# Fitting a minibinder to a CGNR zinc finger protein

How can a small protein hold a surface that mixes exposed backbone, oily side chains and charges of both signs? Polar groups that give up water need new partners, while nonpolar patches need a matching shape. A zinc finger CGNR domain-containing protein from Hyphomicrobiales poses this problem for a 63-residue minibinder.

Target sequence: MPFIGGRLWIDLLNTTPLDAAQRPIDLIGTPDGFAAWIAAAGLELSAKADSEGALRDLRRTLRSEFELLRAGGPVSDATIADINALLRSVHVSLSLTRSQEGVKVVEMIAADPVGYVAEDFSRFACDFEPARLKHCSSPTCSMVFYDAGKNNTRRWCTMSICGNRDKVARFRSRKAATG

Starting binder: MTYLVFYVDEEGRFIRERATAEEAEEIFARARGGNVYGENLTEEEREEFERLQRRLRRRLRAA

Modelled complex:
């Protein structure tokens, strides 16, 4: 399960990849898949194991919002309201700690998994570049990402897989046309 | 170069901080779970970051 979205909230959007038949698979649509994704995301399950449906609902909301933001629109009022409702259960405390480069602020966040994702989105939404929100350029891939690259030139979710697949397909297409 | 690090510490607290690769290695040696994200990366740095992310996630599972 790759975490290539560049942000936790975008990695959530990537929990419905396509299978070999180009059908979406919901990686968090079963209790086991949900638990596996939570662990892979570096989170822990809440003692209240009621967050599976809430996380899928947030995924739906943020998937729609991703497209609006990518098109250059403002964060919608409806999404702000949904995020704020989730943030009411998020608590942040700060510590000033010694680091290799001096001191840094460390944030302790008390929430459930849906709250962690909502909090991640809330910080992202305050300072981002719409042109960096992208779909993978591979026609058989459903992955989305925020291009964290310095030059904003990323085209694929992974070069080693989707990038190579596209290069191979273009080579075969040119060879067939000339052959 | 610093990364955005999310992790669950030994006491079960969810923590967010910025950390160098070396600091992230130390964090993930003791953490119960976590993940790392990069920002403003060159193409070479992105490849290195992806290798780092995979290594750190494997370390957490091995512990």
């Amino acid at each position: 399960m790759p975490f290539i979205g560049g942000r936790l909230w975008i990695d959530l959007l990537n929990t419905t990849p396509l299978d070999a038949a180009q059908r979406p698979i919901d990686l968090i649509g079963t209790p086991d898949g949900f638990a596996a994704w939570i662990a892979a995301a570096g989170l822990e399950l809440s003692a209240k194991a009621d967050s599976e449906g809430a996380l899928r609902d947030l995924r739906r909301t943020l998937r729609s919002e991703f497209e609006l933001l990518r098109a250059g629109g403002p964060v919608s009022d409806a999404t702000i309201a949904d995020i704020n409702a989730l943030l009411r259960s998020v608590h942040v405390s700060l510590s000033l700690t010694r680091s290799q480069e001096g001191v840094k602020v460390v944030e302790m966040i008390a929430a459930d998994p849906v709250g962690y994702v909502a909090e991640d989105f809330s910080r992202f939404a305050c300072d981002f570049e719409p042109a960096r929100l992208k779909h993978c350029s591979s026609p058989t891939c459903s992955m989305v990402f925020y291009d964290a690259g310095k030059n904003n030139t990323r085209r694929w979710c992974t070069m080693s897989i989707c990038g190579n697949r596209d290069k191979v397909a273009r080579f075969r297409s040119r060879k067939a046309a000339t052959g | 170069m610093t990364y955005l690090v999310f992790y669950v510490d030994e006491e079960g607290r969810f923590i967010r901080e910025r950390a160098t690769a070396e600091e992230a290695e130390e964090i993930f040696a003791r953490a119960r779970g976590g993940n790392v994200y990069g920002e403003n990366l060159t193409e070479e740095e992105r490849e290195e970051f992806e290798r780092l992310q995979r290594r750190l996630r494997r370390r957490l599972r091995a512990a």

All structures and outcomes here are computed predictions, untested by experiment. Each trial mutates the baseline, meaning the best binder so far.

## The paired strands and their flanks

What happens on changing binder arginine 16 to glutamine and leucine 41 to aspartate? The calculation strongly disfavors the pair. Gln16 keeps the backbone hydrogen bond to target Glu107 but loses the salt bridges to Glu107 and Glu119. Asp41 trades backbone pairing with target Ala148 and Lys150 for other contacts nearby. Either change could be responsible.

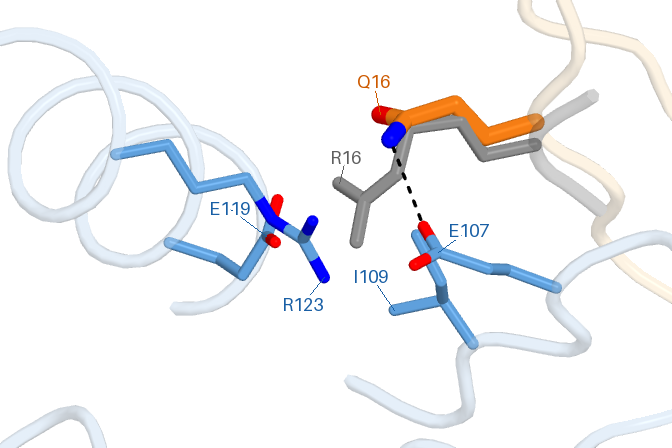
Arginine 16 to glutamine near target Glu107, Glu119 and Arg123, with the old side chain gray, the new one orange and target residues blue. In every panel, a dashed line is a polar contact in that particular model; the discussion ignores those that don't recur across predictions.

How does the binder fare with arginine 32 to glutamate and alanine 62 to arginine? These mutations are predicted to destabilize the complex. Reversing the charge at 32 removes a salt bridge to target Glu44, while position 62 has no lasting contact before or after. The lost bridge is a possible cause, though the trial does not isolate it.

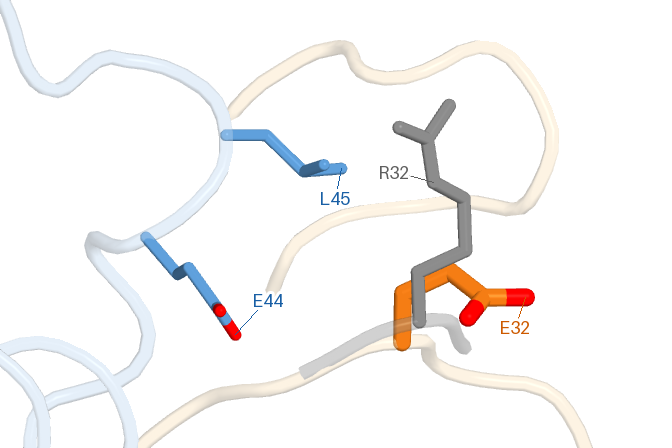
Arginine 32 to glutamate beside target Glu44 and Leu45.

What about glycine 34 to alanine with tyrosine 37 to threonine? The calculation disfavors them. Binder Tyr37 lies against target Gly6, Arg7 and Leu8 and hydrogen-bonds to Asp11, whereas the shorter threonine reaches only Gly6. Position 34 loses its backbone bond to target Gly42, and the binder shifts, so both sites may contribute.

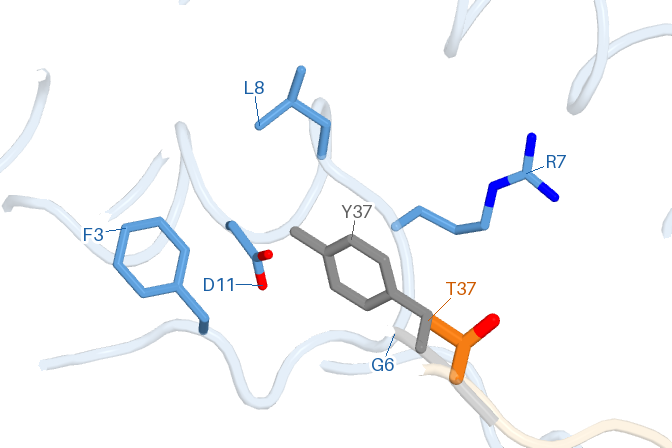
Tyrosine 37 to threonine near target Gly6, Arg7, Leu8 and Asp11.

What follows from glutamate 17 to tyrosine and glutamine 53 to methionine? Together they are predicted to destabilize the complex greatly. Tyr17 still touches target Lys104 and Val106 but cannot form the salt bridge to Lys104. Met53 merely grazes target Phe3, whose backbone had a hydrogen bond with the glutamine. Nonpolar contact seems a poor substitute for these polar pairings.

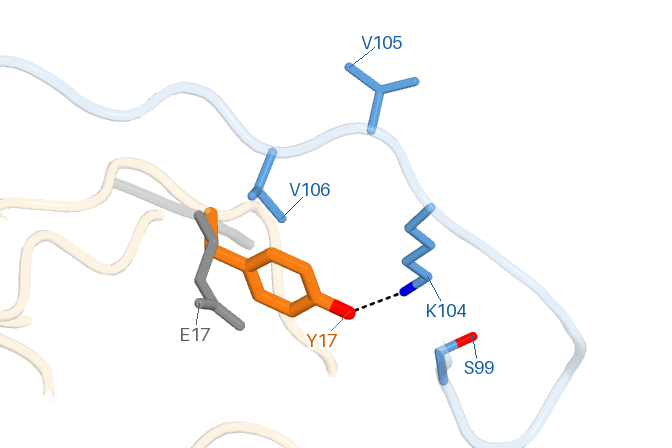
Glutamate 17 to tyrosine beside target Lys104 and Val106.

Does changing glutamate 23 to glutamine matter? It is disfavored by the calculation. Binder Glu23 forms a salt bridge with target Lys104 and a hydrogen bond with the backbone of Gln100, and glutamine holds neither. Since the side chains are similar in size, charge is probably what counts.

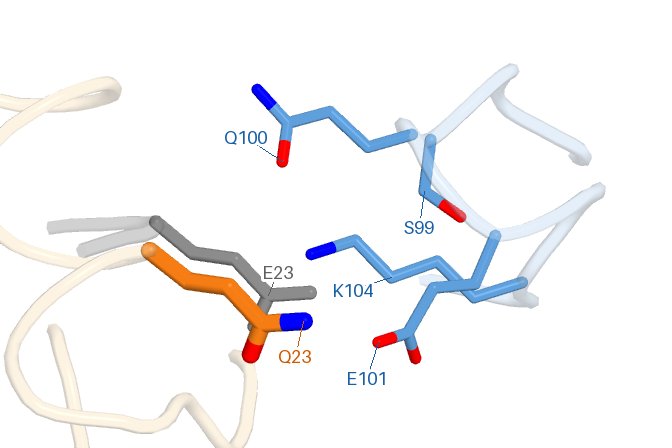
Glutamate 23 to glutamine near target Gln100 and Lys104.

## The patches around target Tyr116 and Phe3

How does the complex respond to phenylalanine 14 to valine? The mutation is predicted to destabilize it. Binder Phe14 rests against target Leu43, Ile109 and Tyr116. Valine preserves the backbone bond to Ile109, but its side chain meets only Tyr116, suggesting that it is too short to cover this hydrophobic patch.

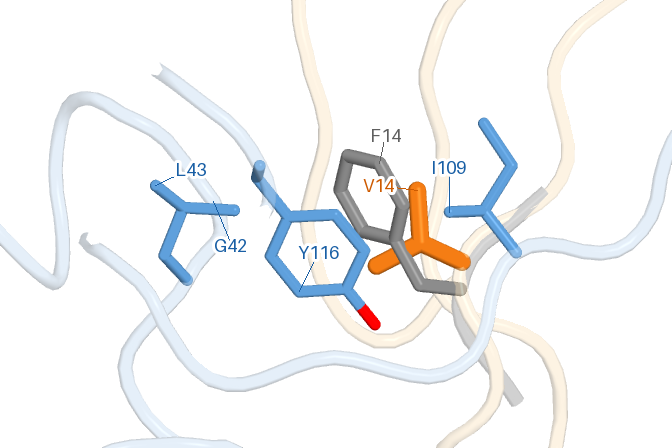
Phenylalanine 14 to valine among target Leu43, Ile109 and Tyr116.

What does arginine 57 to tryptophan do? Predicted stability stays about the same. Tryptophan retains contact with target Phe3 and gives up the hydrogen bond to the backbone of Ala40. That bond may be worth little, or the broad ring may compensate. The baseline keeps arginine.

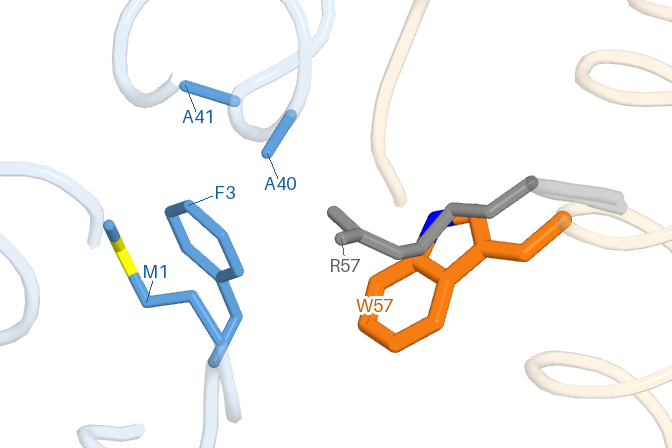
Arginine 57 to tryptophan near target Phe3 and Ala40.

And asparagine 35 to tyrosine? The calculation shows no clear preference, so asparagine stays. Where Asn35 only brushes the target, tyrosine settles against its Leu8 and Ala41. However, binder Tyr37 exchanges its packing against Leu8 for a hydrogen bond to that residue's backbone, and contacts with target Glu44 disappear. Gains and losses may cancel.

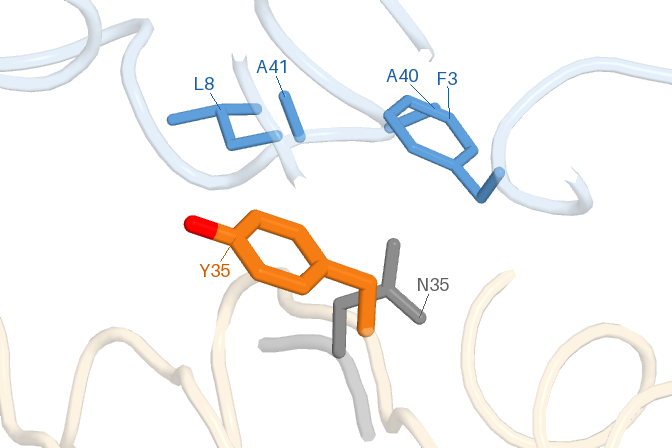
Asparagine 35 to tyrosine beside target Leu8 and Ala41.

What comes of phenylalanine 14 to methionine? It is predicted to stabilize the complex and becomes part of the baseline. Methionine keeps the contacts with target Leu43 and Tyr116 and the backbone bond to Ile109, while trading packing against Ile109 for Glu44 and Ala111. Binder Phe6 also now meets Tyr116. A long, flexible chain may follow this surface better than a rigid ring or a short branch.

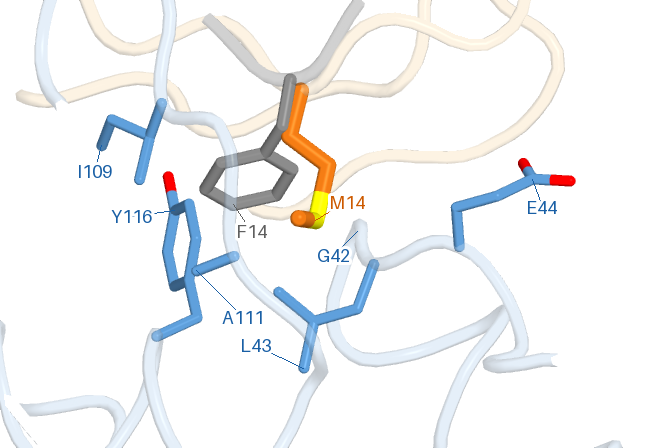
Phenylalanine 14 to methionine among target Leu43, Glu44, Ile109, Ala111 and Tyr116.

## The binder's second helix and its strands

What is the effect of glutamate 43 to aspartate? The complex is predicted to be about as stable as before, and the baseline is unchanged. Neither side chain makes lasting contact with the target, and the negative charge is preserved.

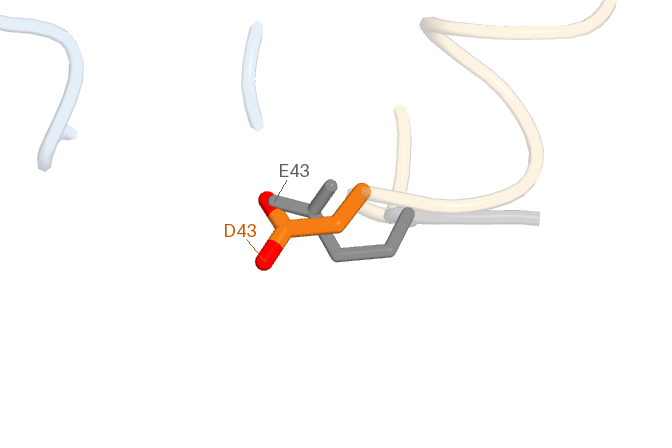
Glutamate 43 to aspartate, with no target residue close enough to draw.

How do methionine 14 to glutamate and arginine 16 to glutamate fare together? They are strongly disfavored by the calculation. No reliable bound arrangement emerges, so only the old contacts offer clues. Glu14 would bring charge onto a largely hydrophobic patch, and Glu16 would face target Glu107 and Glu119, probably turning attraction into repulsion.

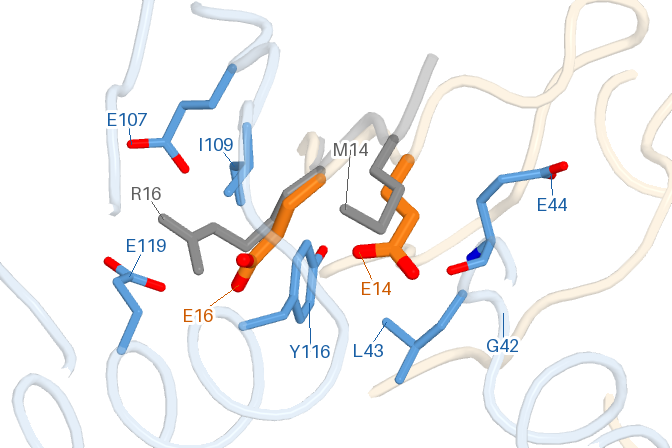
Methionine 14 to glutamate and arginine 16 to glutamate, laid onto the earlier design's pose near target Leu43, Glu107, Tyr116 and Glu119.

What about arginine 13 to aspartate with asparagine 35 to phenylalanine? The pair is predicted to destabilize the complex. Position 13 still touches target Met108, and position 35 keeps target Ala41 while exchanging Phe3 for Leu8. Elsewhere, binder Val8 loses target Leu43 and Glu44, and binder Met14 loses Ala111. The earlier tolerance of a ring at 35 casts suspicion on the charge reversal, without proving it responsible.

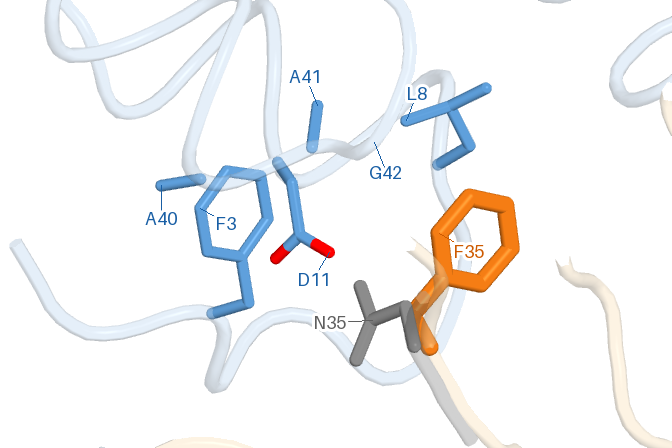
Asparagine 35 to phenylalanine near target Phe3, Leu8 and Ala41.

Does isoleucine 15 to glutamine make a difference? It is predicted to destabilize the complex greatly. The side chain's contact moves from target Met108 to Val106, and binder Val8 and Met14 lose the same contacts as in the previous trial. Branched, hydrophobic isoleucine suits a strand, so it may both cover Met108 and steady its neighbors.

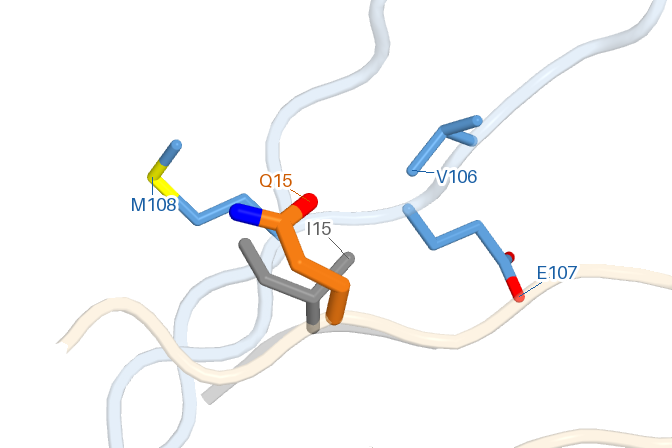
Isoleucine 15 to glutamine beside target Val106, Glu107 and Met108.

What happens with tyrosine 7 to asparagine? The calculation disfavors it. Binder Tyr7 only skims target Gly42 and asparagine has no lasting contact, so direct interactions explain little. Binder Met14, Tyr37 and Asn40 all lose some contact, hinting that the ring supports the binder's own shape.

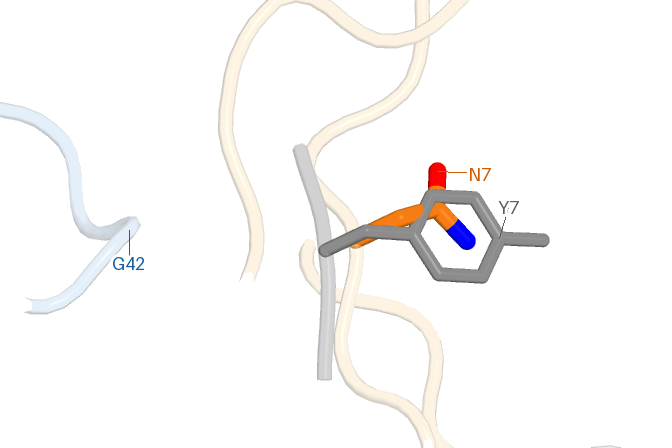
Tyrosine 7 to asparagine near target Gly42.

Where do methionine 14 to phenylalanine and arginine 57 to leucine lead? The combination is strongly disfavored by the calculation. Phe14 returns to its original contacts, giving up target Glu44 and Ala111, which presumably undoes the earlier gain. Leu57 loses target Phe3, which both arginine and tryptophan reach, and this may add to the cost.

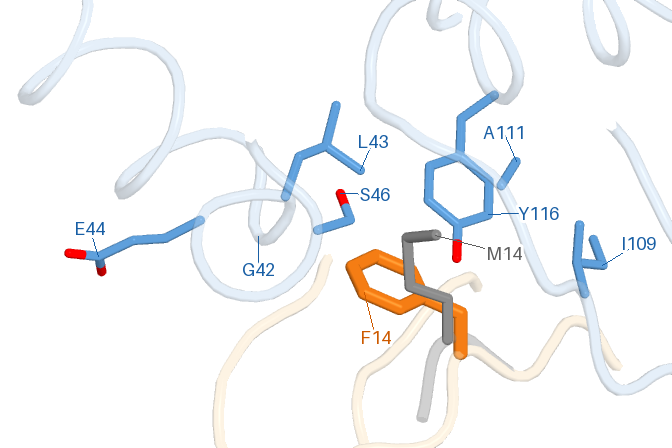
Methionine 14 to phenylalanine among target Leu43, Ile109, Ala111 and Tyr116.

What results from phenylalanine 6 to serine with glutamate 43 to aspartate? The pair is predicted to stabilize the complex, and both mutations are carried forward. Ser6 replaces ring packing against target Tyr116 with a hydrogen bond, a reminder that tyrosine offers a hydroxyl as well as a ring. Asp43 still has no lasting contact and was neutral alone, so serine probably supplies the gain. It comes despite the loss of the salt bridge between binder Arg32 and target Glu44.

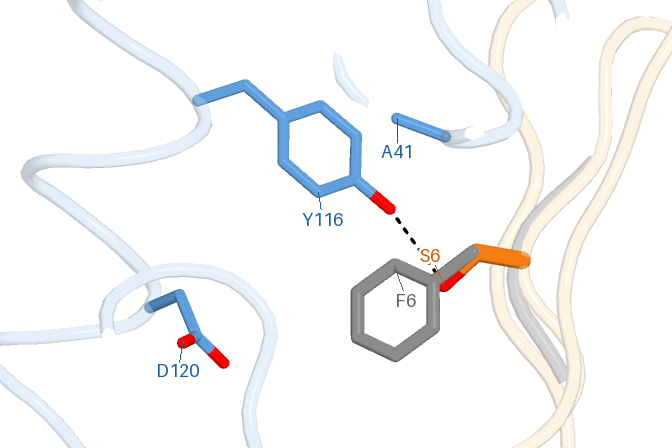
Phenylalanine 6 to serine near target Ala41, Tyr116 and Asp120.

## The whole interface

The best design carries phenylalanine 6 to serine, phenylalanine 14 to methionine and glutamate 43 to aspartate. The calculation strongly favors it over the starting binder, and its interface is predicted with confidence.

Final binder: MTYLVSYVDEEGRMIRERATAEEAEEIFARARGGNVYGENLTDEEREEFERLQRRLRRRLRAA

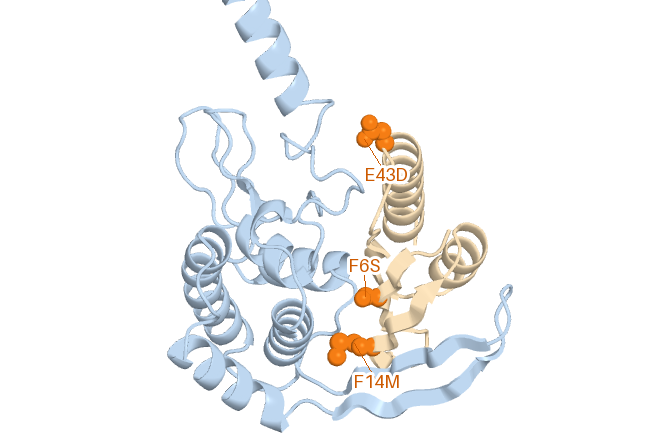
The final complex, with the target pale blue, the binder pale orange and side chains that differ from the start as orange spheres.

The predictions favor a binder strand that pairs its backbone with target Glu107 and Ile109 and matches the surrounding chemistry. That means flexible, hydrophobic methionine at binder position 14, isoleucine at 15 against target Met108, and a small hydrogen-bonding residue at 6 beside target Tyr116. They also favor a negative charge at 23 facing target Lys104. Evidence from paired mutations, which is less certain, supports keeping binder Arg16 opposite the target's glutamates and binder Glu17 near Lys104, along with the binder's Gly34, Tyr37, Leu41 and Gln53 and a side chain at 57 large enough to reach target Phe3.

The predictions argue against shortening position 14 to valine, placing acids at both 14 and 16, putting glutamine at 15 or 23, and replacing binder Tyr7 with asparagine, even though that tyrosine hardly meets the target.